Designing a minibinder against an acyl carrier protein

The target was an acyl carrier protein from Actinomycetota.

Target sequence: MSELTRQEIFETIRGHLADILEIDPSKISEGSSFSEDLNADSLALIELVEAIEDEFSKGDTTFRIEDDELEDLKTMRDAVDYVVEKLGS

Starting binder sequence: SEEEIRAAFAELLSLIREALRDPRPEEREALTLYVDFWLAMRRFDEEGTREDFLEARRLFRIIRARWGDFARSPMMRAIYEAATRLFELELAAQ

Backbone model:
Amino acid sequence: MSELTRQEIFETIRGHLADILEIDPSKISEGSSFSEDLNADSLALIELVEAIEDEFSKGDTTFRIEDDELEDLKTMRDAVDYVVEKLGS
Amino acid sequence: SEEEIRAAFAELLSLIREALRDPRPEEREALTLYVDFWLAMRRFDEEGTREDFLEARRLFRIIRARWGDFARSPMMRAIYEAATRLFELELAAQ
């Protein structure tokens, strides 16, 4: 089974978020706050969650972000850390 | 009950996410408000603060005031009903 690196996960999530927000991916760093730095609204956050779930649900593995974890996703680092934890655990 | 509240959170979010997969342009404002409401209710359920409740109630009142604008399809009506059930269950639990 191939494993994704943290950097690969970051780049994937950054690409999806840049597409959702229609901005240059270079504007997004790990420290970027979705609301404060990137002006993402709550719907953009849900769109990102959908993209993450679609991207990381492969084969017979279903990746799903739990309802009670959504409010904790405030920065890119939060999103990347969450995916790394879920895939690596 | 706690189980009913948990199910109501899941149902509302599930419907919002379904609508988001093929959103009509006029529904985006409503869906944003429903996500804001869901998040505010989630914080209230977890933290129990007056501020969280007041924000959730404010958002729900906006949604109710805009019913005629927001509930133009079977999906949007289902979302409204799910949001109403969640609000009423949390209010009754307090």
């Amino acid at each position: 089974m191939s494993e994704l690196t943290r950097q690969e996960i970051f780049e994937t999530i950054r690409g999806h978020l840049a597409d959702i927000l229609e901005i240059d991916p270079s504007k997004i760093s790990e420290g970027s706050s979705f609301s404060e730095d990137l002006n993402a609204d709550s719907l953009a956050l849900i769109e990102l969650v959908e993209a993450i779930e679609d991207e990381f649900s492969k084969g017979d593995t279903t990746f799903r972000i739990e309802d009670d974890e959504l409010e904790d996703l405030k920065t890119m680092r939060d999103a990347v850390d969450y995916v790394v934890e879920k895939l690596g655990s | 009950s706690e189980e009913e509240i948990r199910a109501a959170f899941a149902e509302l979010l599930s419907l919002i996410r379904e609508a988001l997969r093929d959103p009509r342009p006029e529904e985006r404002e409503a869906l944003t408000l429903y996500v804001d409401f869901w998040l505010a209710m989630r914080r209230f359920d977890e933290e129990g603060t007056r501020e969280d409740f007041l924000e959730a109630r404010r958002l729900f009142r906006i949604i109710r005031a805009r019913w005629g604008d927001f509930a133009r399809s079977p999906m949007m009506r289902a979302i409204y009903e799910a949001a109403t059930r969640l609000f009423e269950l949390e209010l009754a639990a307090q």

Every structure and binding effect described here was predicted by computation, and none was measured.

The first round changed V to A at position 35, in the binder's second helix, and the design ranked about level with the start. Valine had rested against target S42 and I46, whereas alanine met S42 and L43. Binder L13 traded target L70 for I46, and binder L39 reached target S42, which may have offset the smaller side chain. The starting design was retained.

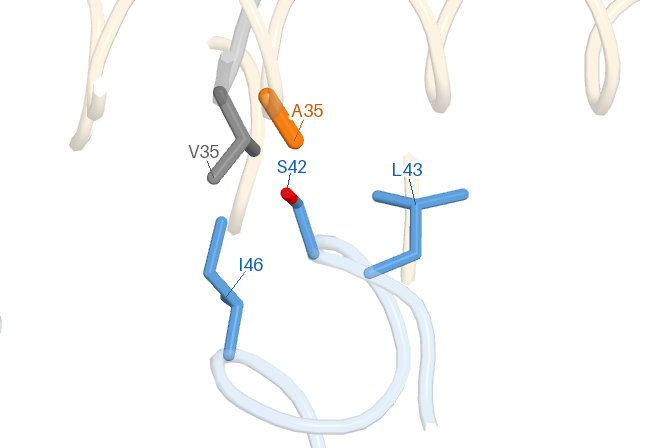
V to A at position 35, with the old side chain in gray, the new one in orange, and target S42, L43 and I46 in blue. Each close-up shows one of several predicted models, with close polar atoms joined by dashes; some don't hold up in repeat predictions, and the text doesn't count them.

In round two, R to G at position 42 ranked lower and was dropped. The arginine, in the second helix, had lain against target D68, and the variant could not be placed reliably on the target. Glycine removes the side chain and also tends to loosen a helix, so the loss need not have come from that contact.

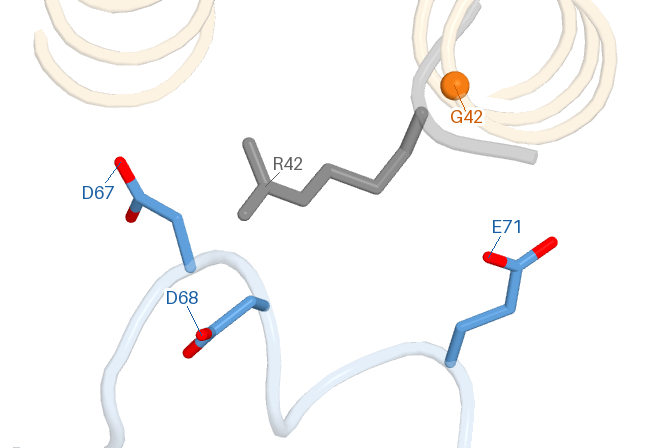
R to G at position 42, with target D67, D68 and E71.

Round three combined R to N at position 17 with E to H at position 46, and the design ranked far lower. From the first helix, binder R17 had formed salt bridges with target E50 and E53, while binder E46, in the second, had sat near the like-charged target E71. No dependable binding arrangement emerged. A short, neutral asparagine cannot replace those salt bridges, which is a plausible cause, although the changes were not separated. Neither was kept.

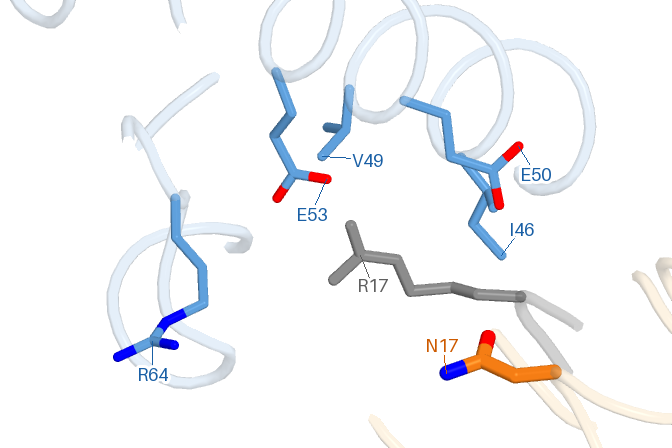
R to N at position 17, with target I46, V49, E50, E53 and R64.

With L to A at position 20, round four ranked higher and gave the best design so far. The leucine, in the first helix, had pressed against target L43, I46 and E47, which alanine only grazed. Less contact was therefore favored here. Perhaps leucine crowded the helix against the target, or placed too much nonpolar bulk beside the charge of target E47.

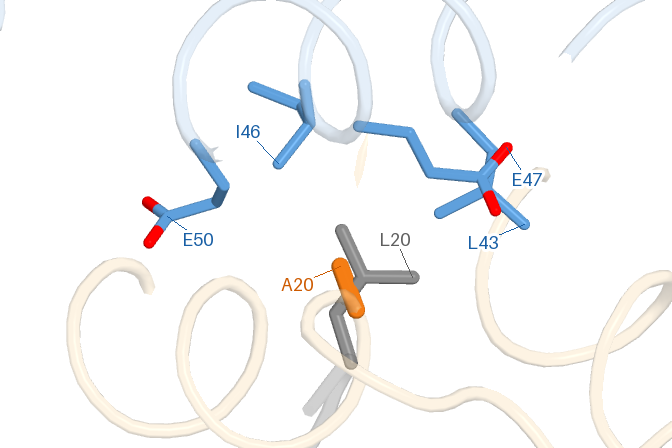
L to A at position 20, with target L43, I46, E47 and E50.

Round five changed L to F at position 39; it ranked higher and was carried forward. Leucine, in the second helix, had hardly reached target S42 and E71, but phenylalanine settled against target L70 and E71. The larger ring probably filled a gap, covering a leucine and the nonpolar stem of a glutamate.

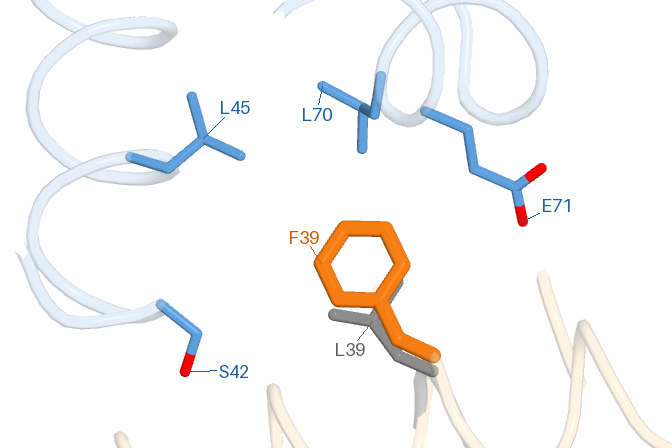
L to F at position 39, with target S42, L45, L70 and E71.

A to H at position 20 and D to L at position 36 came together in round six, which ranked far lower. In the best design so far, binder A20 touched target I46, and binder D36, in the second helix, made a hydrogen bond to target S42. The variant's placement was uncertain. Added bulk at position 20, the loss of a hydrogen-bond acceptor at 36, or both could have been responsible, and the pair was discarded.

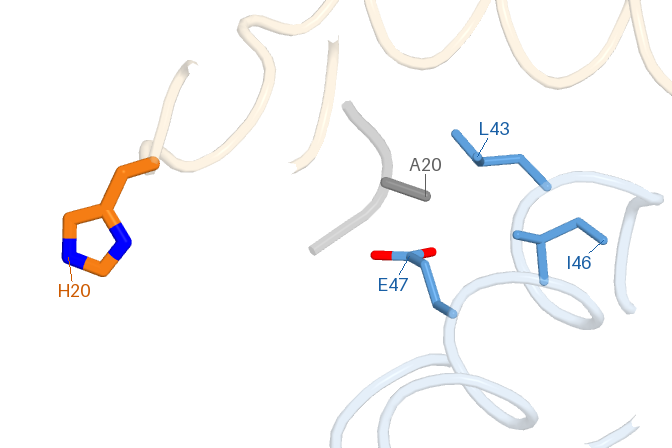
A to H at position 20, with the variant laid onto the earlier design's pose beside target L43, I46 and E47.

Round seven paired F to K at position 9 with R to A at position 17. It ranked far lower and was not kept. Binder F9, in the first helix, had only brushed target D67. Binder R17 had done much more: despite the nearby positive charge of target R64, it lay against I46 and E50, formed salt bridges with E50 and E53, and hydrogen-bonded to the backbone of I65. No trustworthy complex was predicted for the variant. Losing the arginine seemed the likelier cause, though the lysine may have contributed.

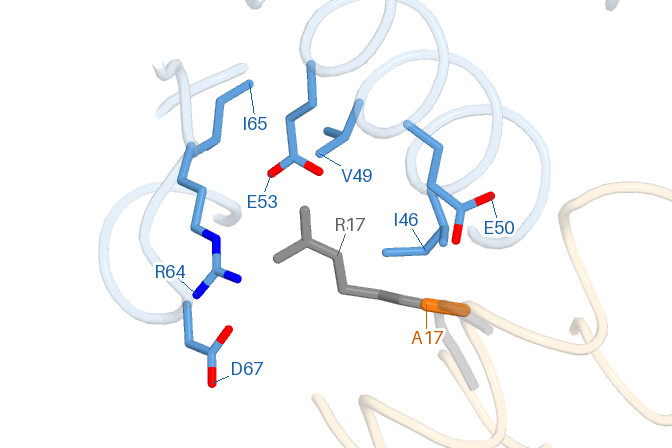
R to A at position 17, with target I46, V49, E50, E53, R64, I65 and D67.

In round eight, T to V at position 32 and V to T at position 35 ranked higher, and both joined the best design so far. These second-helix changes exchanged side chains of similar shape but different polarity. Binder V32 kept the contact with target D41 and the backbone hydrogen bond to S42, and also reached L43, a suitable partner for its new methyl group. Binder T35 still lay against target S42 and I46.

Elsewhere, binder R28 gained a salt bridge to target D41, binder W38 met target L70, and binder F39 met target S42, while binder A20 drew away from target I46. The improvement could not be assigned to either change alone.

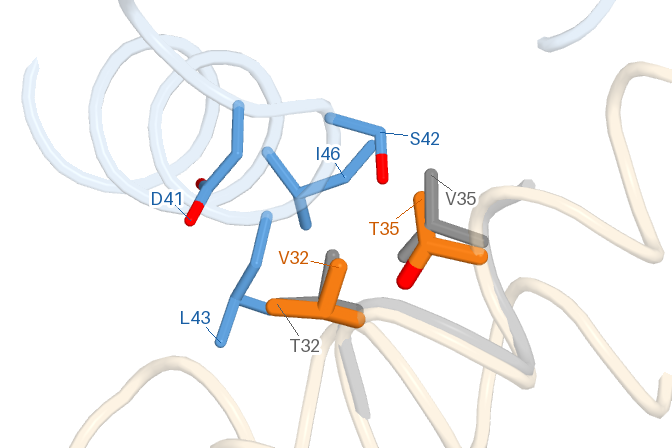
T to V at position 32 and V to T at position 35, with target D41, S42, L43 and I46.

Round nine made the single change D to L at position 36, and the design ranked far lower. Leucine still touched target S42 but could not accept a hydrogen bond as aspartate had. A renewed contact between binder A20 and target I46 did not make up the difference. The serine apparently needed a polar partner here, and D36 stayed.

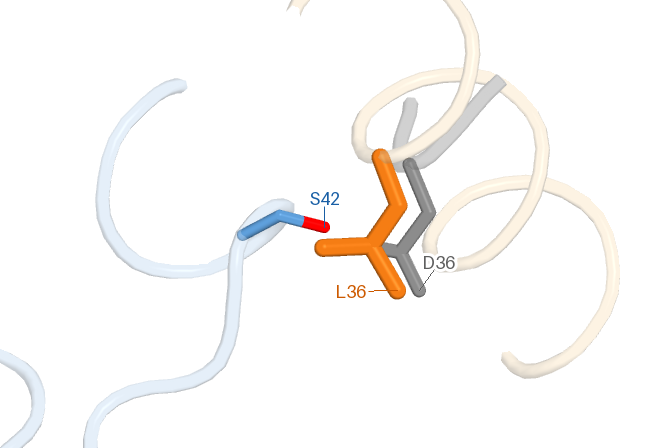
D to L at position 36, with target S42.

On its own in round ten, A to H at position 20 ranked far lower. Alanine had skimmed target L43, I46 and E47, whereas histidine made only a glancing contact with E50, and the binder shifted. Binder R6 formed a salt bridge with target D67, binder F9 took over from L13 against target D67 and L70, and binder R17 left target I46. The ring probably did not fit the original arrangement, and alanine was retained. Each change from round six had thus proved damaging by itself.

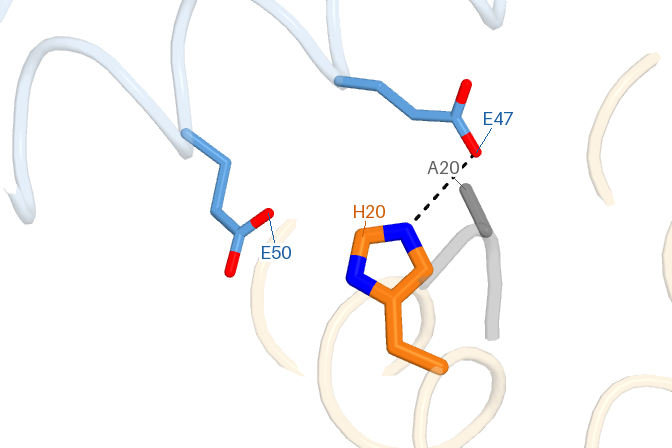
A to H at position 20, with the old binder laid onto the new pose beside target E47 and E50.

Round eleven changed R to E at position 42 and E to D at position 46, leaving the ranking essentially where it was. Binder E42 only just reached target D68 and E71, where arginine had lain against D68. The shorter binder D46 no longer stayed near target E71, and binder R17 lost its contact with target I46. Reduced repulsion may have balanced the lost packing. Since a reversed charge was tolerated in this pair, the result with glycine at position 42 more likely reflected helix flexibility than a need for arginine. Neither change was adopted.

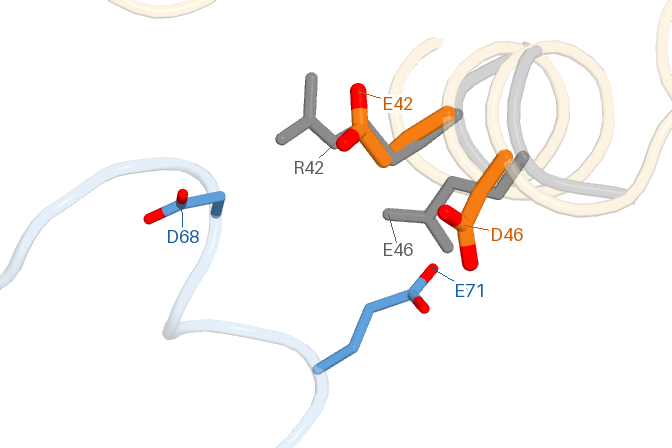
R to E at position 42 and E to D at position 46, with target D68 and E71.

The design in round twelve carried R to L at position 17 and A to H at position 20, and it ranked far lower. It found no convincing position on the target and was set aside. Leucine could not reproduce the arginine's salt bridges to target E50 and E53 or its hydrogen bond to the I65 backbone. However, the histidine had already caused a large drop alone, so the leucine's own cost remained unknown.

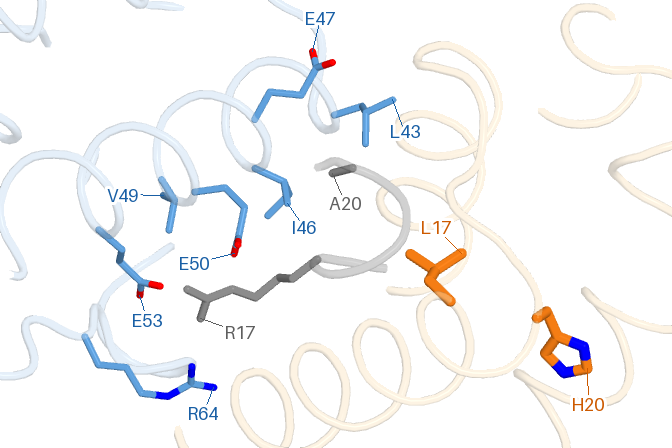
R to L at position 17 and A to H at position 20, with the variant laid onto the earlier design's pose beside target L43, I46, E47, V49, E50, E53 and R64.

Round thirteen brought E to P at position 3 and T to R at position 49. The design ranked higher, and both were kept. Position 3 lay at the beginning of the first helix and position 49 in a loop, and neither held a lasting contact with the target before or after. Binder R43 newly leaned on target E71, but the contacts did not really explain the gain. Both changes made the binder's net charge more positive, which might suit such an acidic target.

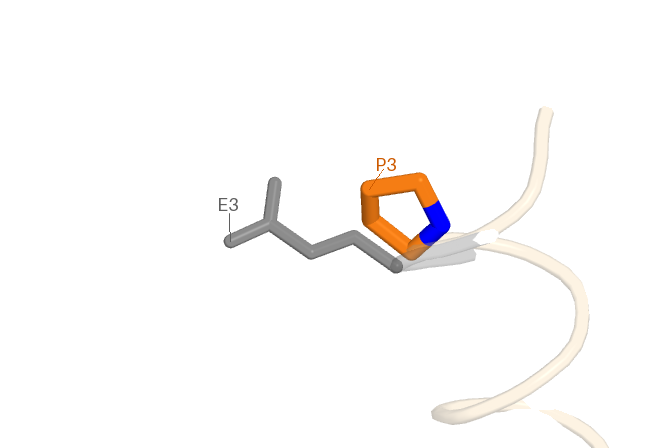
E to P at position 3, with no target residue near enough to be drawn.

For round fourteen, V to E at position 32 accompanied D to L at position 36, and the result ranked far lower. Binder E32 hydrogen-bonded to the backbone of target S42 and L43, but gave up valine's packing against L43 and put a negative charge beside D41. Binder L36 scarcely met target S42, and the aspartate's hydrogen bond was gone. Binder T35 also parted from target I46, and binder R43 lost its packing and salt bridge with target E71. The leucine could account for the drop, as round nine suggested, so the glutamate's effect was unresolved. Both were dropped.

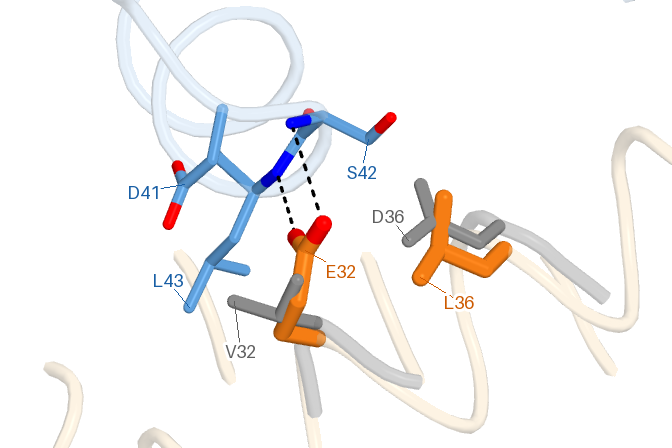
V to E at position 32 and D to L at position 36, with target D41, S42 and L43.

In round fifteen, L to I at position 13 and E to Q at position 18, both in the first helix, ranked higher and produced the best design so far. Isoleucine sat against target D67 and L70 just as leucine had, and position 18 stayed without a regular partner. Binder A20 gained a contact with target E47. A subtly better fit or the removal of another negative charge may have helped, but the contacts did not settle the matter.

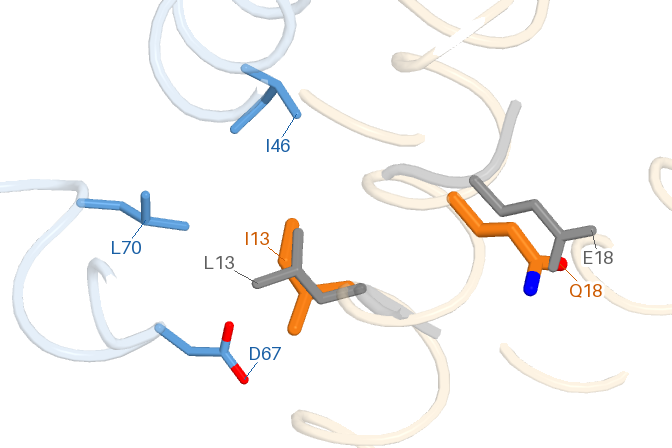
L to I at position 13 and E to Q at position 18, with target I46, D67 and L70.

Round sixteen changed I to T at position 13 and E to I at position 46; it ranked lower and was not retained. Threonine lost isoleucine's contact with target L70 and only brushed D67. The isoleucine at binder position 46 removed the like charge near target E71 but found no stable partner. Binder R17 and T35 both came away from target I46, although binder P23 reached target E47 and binder R42 reached target D67. The smaller, more polar side chain at position 13 was a likely cause, though it was not tested alone.

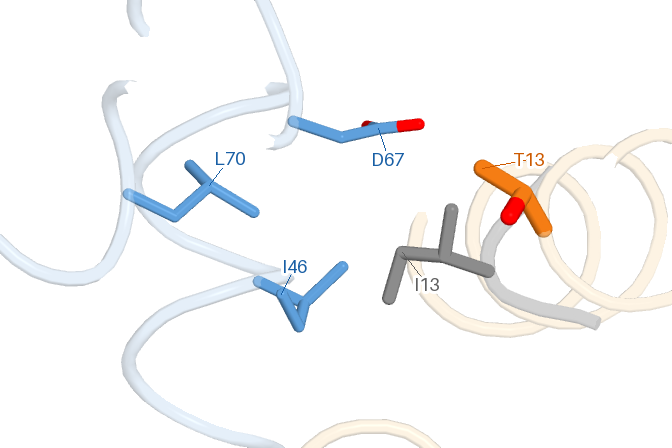
I to T at position 13, with target I46, D67 and L70.

The best design overall came from round fifteen. It ranked far higher than the start, had a confidently predicted interface, and carried the new residues P3, I13, Q18, A20, V32, T35, F39 and R49.

Final binder sequence: SEPEIRAAFAELISLIRQAARDPRPEEREALVLYTDFWFAMRRFDEEGRREDFLEARRLFRIIRARWGDFARSPMMRAIYEAATRLFELELAAQ

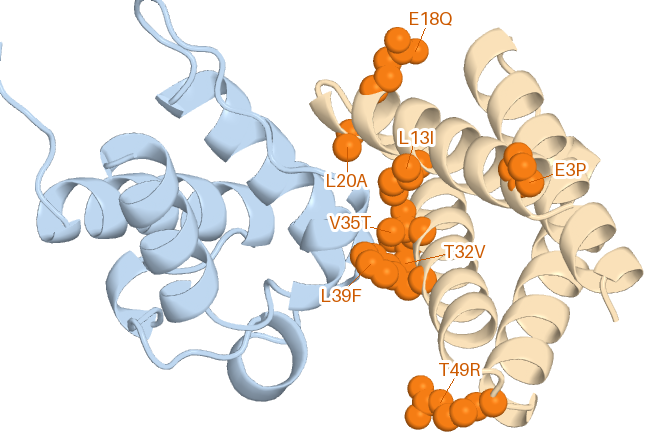
The whole final complex, with the target in pale blue, the binder in pale orange, and the side chains that differ from the start as orange spheres.

The predictions favored a binder that covered the target's nonpolar L43, I46 and L70 and met the surrounding acids with arginines. In the final model, binder R17 formed salt bridges with target E50, E53 and D67, binder R21 with target E50, E53 and D54, and binder R28 with target D41 and E47. Every design lacking R17 ranked far lower, though each carried a second change, and R21 and R28 were never varied.

For packing, the predictions favored a sizeable aliphatic residue at binder position 13 and an aromatic ring at 39, which joined binder W38 over target L70. Valine at 32 and threonine at 35 were favored as a pair, with V32 joining binder L31 against target L43. The clearest preferences were for a small residue, alanine, at position 20 and for an aspartate at 36 to hydrogen-bond with target S42. The predictions argued against bulk at 20, leucine at 36, glycine at 42 and, less certainly, a small polar residue at 13. A less negative binder surface may also have helped, but that remained an inference from paired changes.